Changing a minibinder against rice salt stress-induced protein

The starting design is a 64-residue minibinder with three helices, modelled against the salt stress-induced protein of Oryza sativa subsp. indica. Its first helix lies across several target strands, while the start of its third helix and the loop before it sit along the target's N-terminal strand. The structures and binding outcomes described here are all computed predictions, not measurements.

Target sequence: TLVKIGLWGGNGGSAQDISVPPKKLLGVTIYSSDAIRSIAFNYIGVDGQEYAIGPWGGGEGTSTEIKLGSSEHIKEISGTHGPVYDLADIVTYLKIVTSANNTYEAGVPNGKEFSIPLQDSGHVVGFFGRSGTLIDAIGIYVHP

Starting binder: SKEFIKKIAKQVIKTQVKLETGLEVSDELFDKLYDEVTEKIGDSDVIHEIFEAFLKAFKKVMSQ

Predicted starting complex, target first:
């Protein structure tokens, strides 16, 4: 069973999603400044094929690249969302912790907190959200 | 697979309620409110919909 969790963030931008149900996440690339500017990711679908998604959002910034090992998965995602620049509600910060206890952070904490502490209950295998020139909102796909 | 959805929802909702209210939701209260909410709005694999209804119900209980 595949579960969608989200969205956290605002209603700006355009909806972003994937079509082939994800089975395994391979990597995530995030660009950020005082907010999350873009996200891209690669996953293996239920059909066994690799999909390269994004980047969603825009603009350059600081790069955070996550390459997951063959038995490594994301066990926790947390962050904040709120006003930045002249926008009312944008994903401002993300923190990602893997099963190998690697920790990745992007953006600057600001606004309302959210946390998805899956631990051993499920694996993050993909993303959905809303974006324009920044990431307005983020959600995740979770697989057992 | 309703069991998996509820398992994930429990972790996410209890965490979000604590972040928003400072209060912990017991397993007993979680089960009661989750069942009430999902009976009203139906099953959903989009946990955020369940959370919004759950938080509303939780705040009502805690204000009594």
């Amino acid at each position: 069973t595949l579960v969608k969790i989200g969205l956290w963030g605002g209603n700006g931008g355009s909806a972003q999603d994937i079509s082939v149900p994800p089975k395994k996440l391979l990597g995530v690339t995030i660009y950020s400044s005082d907010a999350i500017r873009s996200i891209a990711f690669n996953y293996i679908g239920v059909d066994g094929q690799e999909y390269a998604i994004g980047p969603w959002g825009g603009g350059e910034g600081t790069s955070t690249e996550i390459k997951l090992g063959s038995s490594e998965h994301i066990k926790e995602i947390s962050g904040t969302h709120g006003p930045v620049y002249d926008l009312a509600d944008i994903v401002t910060y993300l923190k990602i912790v893997t099963s190998a206890n690697n920790t990745y952070e992007a953006g600057v904490p600001n606004g309302k907190e959210f946390s998805i502490p899956l631990q051993d209950s499920g694996h993050v295998v993909g993303f959905f959200g809303r974006s324009g020139t920044l990431i307005d909102a983020i959600g995740i796909y979770v697989h057992p | 697979s309703k069991e998996f959805i509820k398992k994930i929802a429990k972790q996410v909702i209890k965490t979000q309620v604590k972040l928003e209210t400072g209060l912990e939701v017991s397993d007993e209260l979680f089960d009661k409110l989750y069942d009430e909410v999902t009976e009203k709005i139906g099953d959903s694999d989009v946990i955020h919909e369940i959370f919004e209804a759950f938080l509303k119900a939780f705040k009502k209980v805690m204000s009594q």

On the first helix, binder F4, I8 and V12 cover a greasy patch that includes target V3, I5, L118 and V142. Binder Q11 hydrogen bonds to target S121, binder Q16 bonds to the backbone of target S115, and binder E20 forms a salt bridge with target K112. Binder D45 and I47 both make main-chain hydrogen bonds with target K4.

The first variant changes V to T at position 46, I to L at position 47 and H to Q at position 48. Carrying these, the binder is predicted to attach about as firmly as before. In the loop, T46 gains a hydrogen bond to the backbone of target G6. On the third helix, L47 loses target V3 and the bond to K4, while Q48 gives up the histidine's contacts with target L7 and W8. Gains and losses may cancel, and the starting sequence remains the working design.

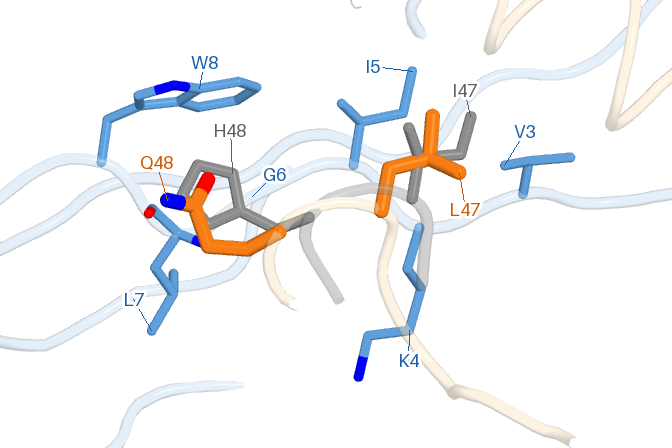
H to Q at position 48 and I to L at position 47 near target V3 through W8, with old side chains gray, new ones orange and target residues blue. The close-ups each come from a single predicted structure, whose polar contacts are dashed; the text follows the consensus of the predictions, so the two can differ.

When you change I to E at position 5, I to L at position 8 and I to L at position 41, predicted affinity holds roughly level. Binder I5 rests on target T1, which the glutamate only grazes. Position 8 keeps target V142 but trades L118 and S121 for V3, so it still covers hydrophobic surface. Position 41, on the second helix, has no lasting target contact with either side chain. None of these changes is kept.

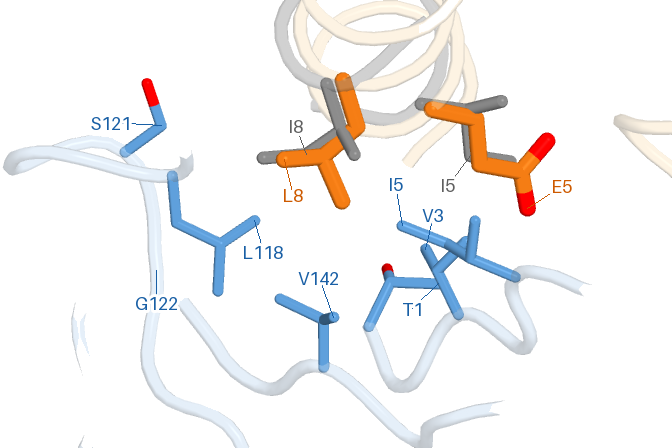
I to L at position 8 and I to E at position 5, with target T1, V3, L118, S121 and V142.

The variant with only I to L at position 47 should bind about as well as the working design. Leucine stays on target I5 but loses V3, and the main-chain bonds to target K4 disappear. Binder H48 picks up a main-chain bond to target G6 and binder V12 reaches target W8, which may compensate. Isoleucine stays.

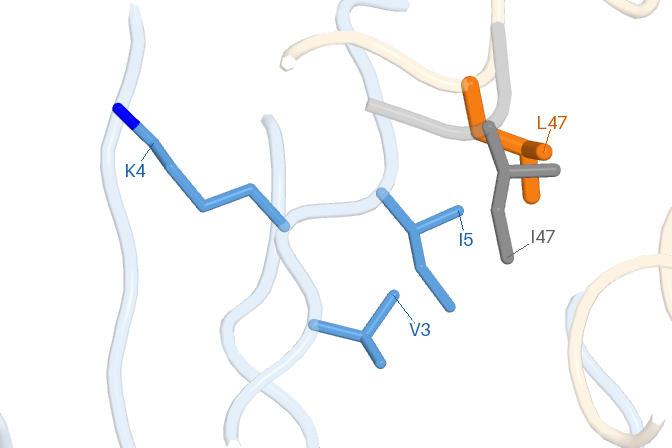
I to L at position 47, beside target V3, K4 and I5.

Carrying I to L at position 8, E to D at position 28 and H to N at position 48, the binder is expected to attach more firmly. L8 leaves target S121 and adds V3 and I5 to its contacts with L118 and V142, a fitting set of neighbours for an aliphatic side chain. N48 still lies against target G6 and W8, but bonds to the backbone of G6 instead of L7. Position 28, on the second helix, stays off the interface. Better packing is a plausible cause, though no single change can take the credit, and L8 has already appeared in a tie. All three enter the working design.

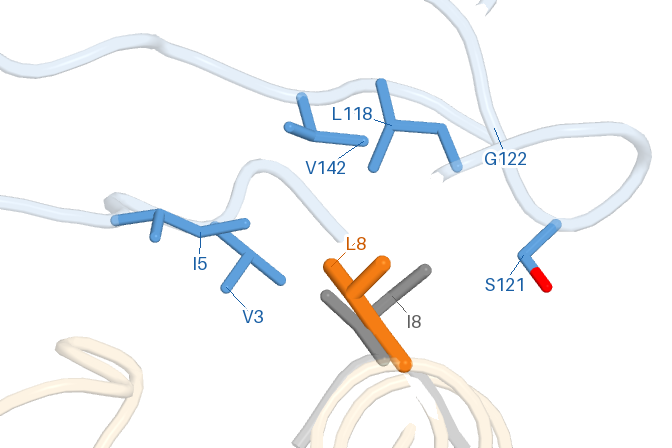
I to L at position 8, among target V3, I5, L118, S121 and V142.

When you change Q to K at position 11, modelled affinity rises. Lysine keeps the glutamine's hydrogen bond to target S121, settles against that residue and adds a bond to the backbone of target L118. Its long, flexible chain ends in a charged donor, which probably suits the backbone carbonyls of this target loop. K11 is carried forward.

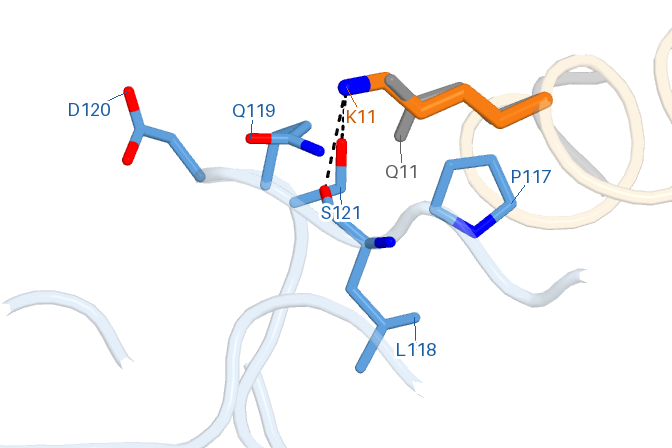
Q to K at position 11, beside target P117 through S121.

On this background, the variant with I to L at position 47 should bind much less tightly than the working design. Leucine retains target V3 and I5 and the main-chain bond to K4, so its own contacts don't explain the drop. Next door, however, binder N48 loses its bond to target G6 and its contact with W8. Moving the side-chain branch may shift how the third helix sits, in a way the starting sequence tolerates better. The change is dropped.

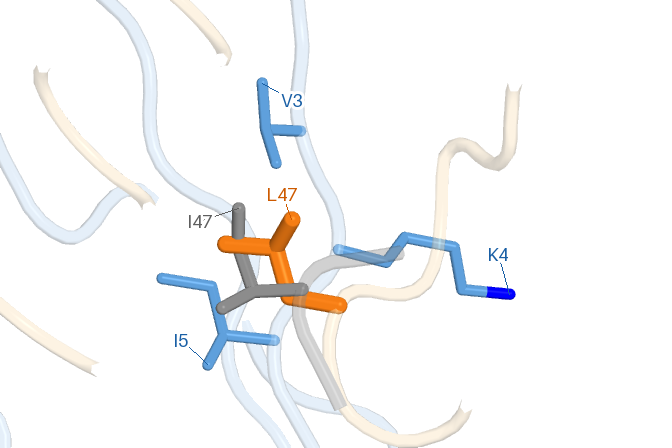
I to L at position 47, with target V3, K4 and I5.

With A to E at position 53, the binder is predicted to hold the target more firmly. Neither residue makes steady contact with the target from this spot on the third helix, so the interface offers no explanation. An effect on the binder's own fold or charge is possible, but that is a guess. E53 joins the working design.

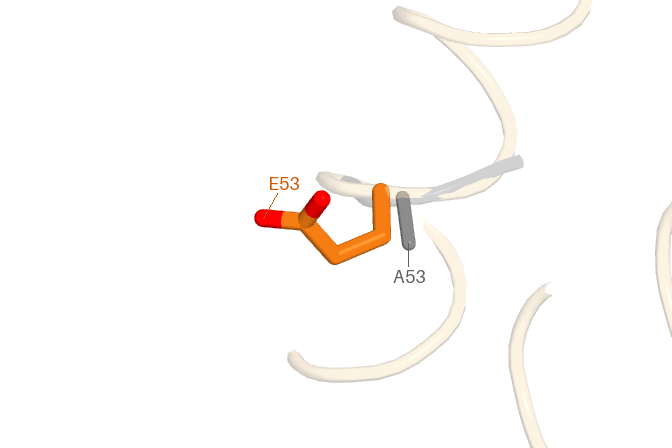
A to E at position 53, with no target residue near enough to draw.

When you change K to Q at position 11, I to M at position 41 and V to T at position 46, predicted affinity falls sharply. Q11 keeps the bond to target S121 but swaps the L118 backbone for that of P117. T46 only brushes target K4, where valine sits snugly, and binder D45 loses its main-chain bond to the same residue. M41 stays off the target. Both the first helix and the loop are disturbed, so the blame can't be assigned, and the variant is set aside.

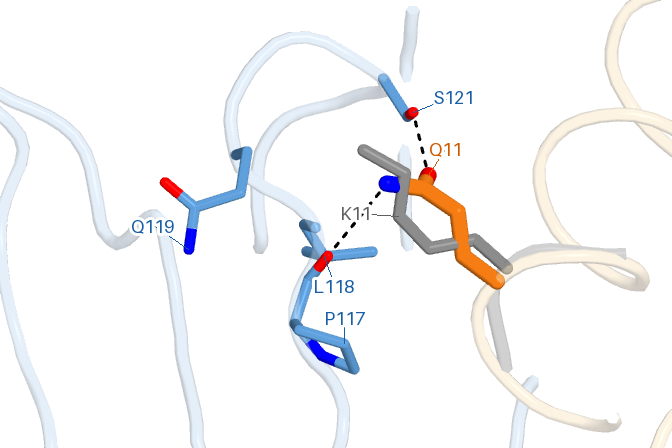
K to Q at position 11, near target P117, L118, Q119 and S121.

The variant with K to Q at position 11 alone should bind less tightly than the working design. Glutamine again bonds to the backbone of target P117 in place of L118, and no longer packs against S121. This supports the value of lysine, which stays. The milder loss also suggests that M41, T46 or both add to the damage in the previous variant.

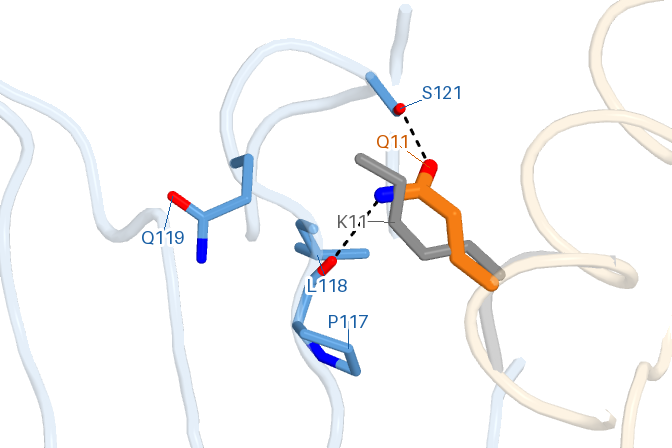
K to Q at position 11, with target P117, L118 and S121.

Carrying K to Q at position 11, V to T at position 46 and I to L at position 47, the binder is expected to attach far less firmly. Position 11 loses its bond to target L118, T46 slackens against target K4, and L47 loses the main-chain bond there. Binder E20 also stops packing against target K112. Q11 and L47 have each been costly alone, so both probably contribute. Nothing is kept.

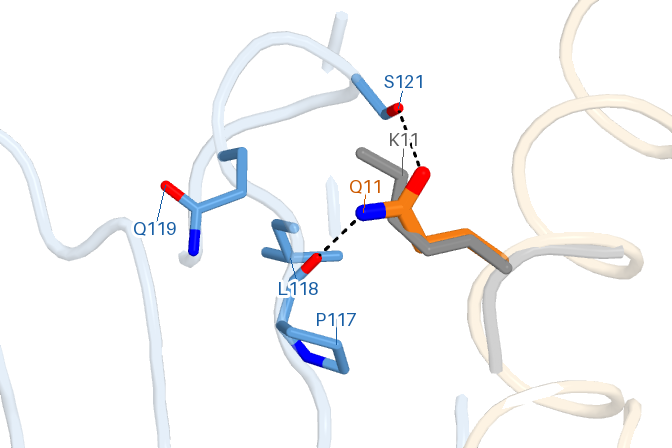
K to Q at position 11, alongside target P117, L118, Q119 and S121.

When you change I to Y at position 5, computed affinity falls. Tyrosine leans on target V3, whereas isoleucine touches T1, and binder L8 loses target L118. The bulky ring may nudge the first helix out of its preferred seat, so isoleucine is retained.

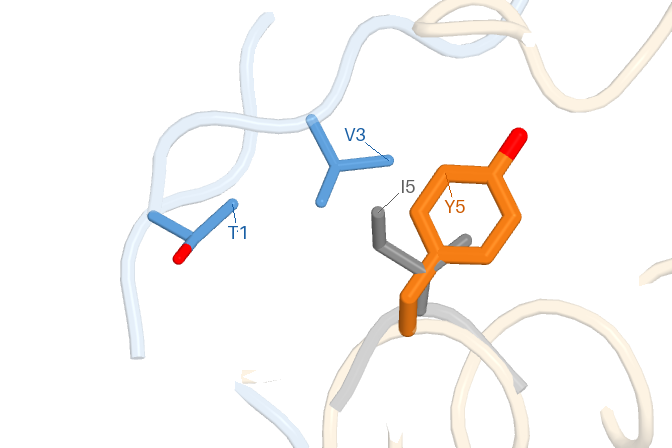
I to Y at position 5, with target T1 and V3.

The variant with Q to Y at position 16 should bind much less tightly than the working design. Glutamine fits against target W8 and F114 while its amide bonds to the S115 backbone. Tyrosine makes no lasting contact at all, and binder K11 loses its bonds to target L118 and S121, despite gaining a salt bridge to D120. The site seems to suit a slim polar side chain, even with aromatic neighbours. Q16 stays.

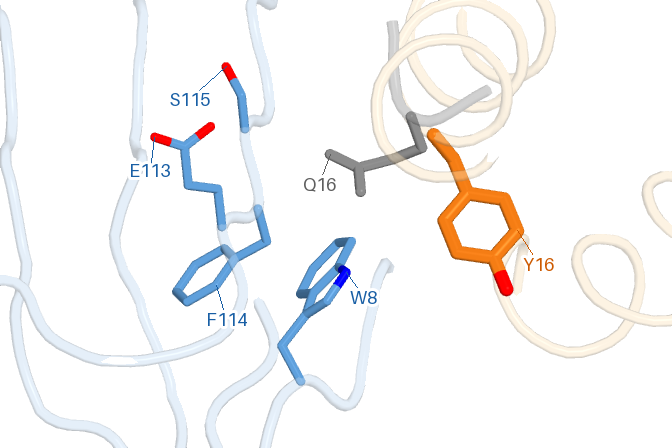
Q to Y at position 16, with target W8, E113, F114 and S115.

With I to L at position 47, now alongside binder E53, the design is predicted to attach far less firmly. Leucine keeps the same partners as isoleucine, but binder L8 loses target L118 and binder Q16 loses target W8. The shape of this side chain may therefore affect how the whole binder sits. The working design is unchanged.

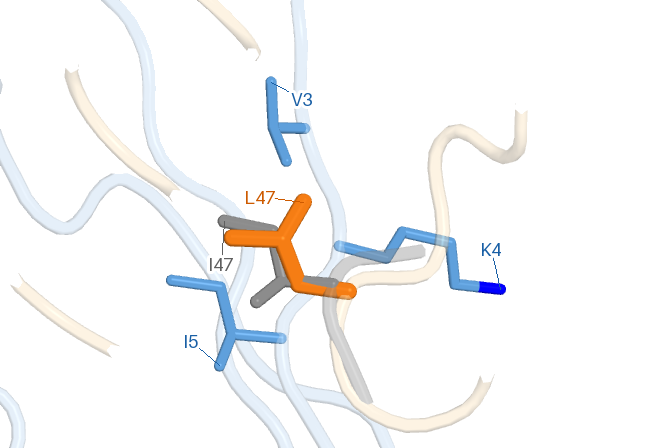
I to L at position 47, next to target V3, K4 and I5.

When you change S to L at position 1, K to Q at position 11 and D to Y at position 45, predicted affinity stays about the same. At the binder's N-terminus, L1 replaces a backbone hydrogen bond to target T1 with packing. Q11 again lacks the bond to target L118. Y45 keeps the main-chain bond to target K4 and adds packing against T1 and K4. Since Q11 alone is unfavorable, L1, Y45 or both probably make up the difference, but the variant isn't adopted.

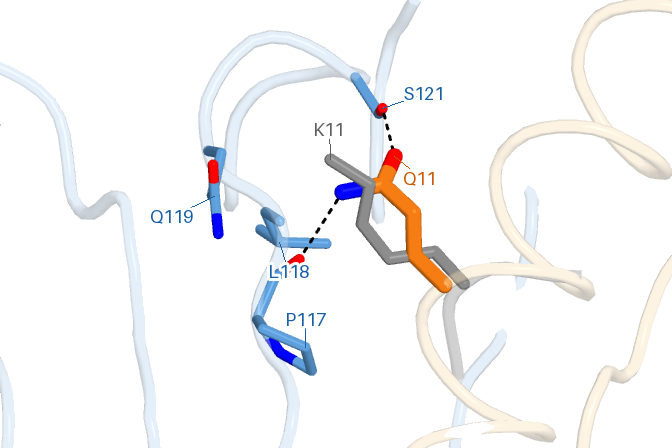
K to Q at position 11, shown with target P117, L118, Q119 and S121.

The variant with K to F at position 11 should bind much less tightly than the working design. Phenylalanine still touches target S121, but its ring cannot supply lysine's hydrogen bonds to L118 and S121. It fares worse than glutamine alone, which suggests that polar bonding matters more than bulk at this loop. Lysine remains.

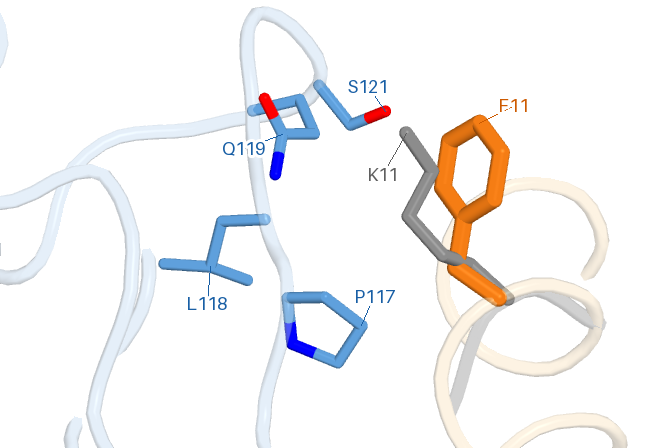
K to F at position 11, with target P117, L118, Q119 and S121.

Carrying K to Q at position 11, I to L at position 47 and N to S at position 48, the binder is expected to attach far less firmly. Position 11 gives up its bond to target L118, and position 47 loses target V3. Serine preserves the bond to the target G6 backbone but, being shorter than asparagine, no longer packs against G6 and W8. Its own cost is unclear in this company, and none of the changes is kept.

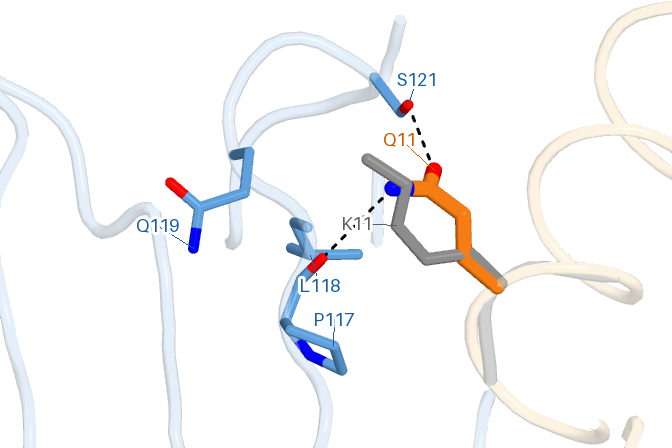
K to Q at position 11, beside target P117, L118, Q119 and S121.

The best design overall combines I to L at position 8, Q to K at position 11, E to D at position 28, H to N at position 48 and A to E at position 53. It is predicted to bind far better than the start, and its interface is modelled with confidence.

Final binder: SKEFIKKLAKKVIKTQVKLETGLEVSDDLFDKLYDEVTEKIGDSDVINEIFEEFLKAFKKVMSQ

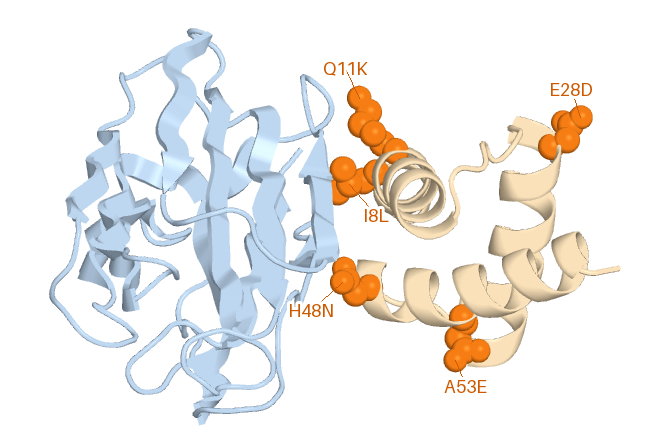
The whole final complex, with the target pale blue, the binder pale orange and side chains that differ from the start as orange spheres.

Against this target, the predictions favor a hydrophobic centre with well-placed hydrogen bonds around it. Binder F4, L8, V12 and I47 cover the patch formed by target V3, I5, L118 and V142. At its edges, the favored residues are lysine at position 11 for target L118 and S121, and glutamine at position 16 for target W8, F114 and S115. Binder positions 45 to 48 follow the target's N-terminal strand, pairing with the K4 backbone and placing a small amide by G6, although N48 and L8 are supported only as part of a group. Binder L19 and E20 meet target K112 through F114 but are untested, and binder E53 helps without an evident contact.

The predictions argue against aromatic rings at binder positions 5, 11 and 16, while tyrosine at position 45 appears tolerable in the one combination tried. They also favor keeping isoleucine at position 47, where leucine is harmless in the starting design but very costly in the improved ones.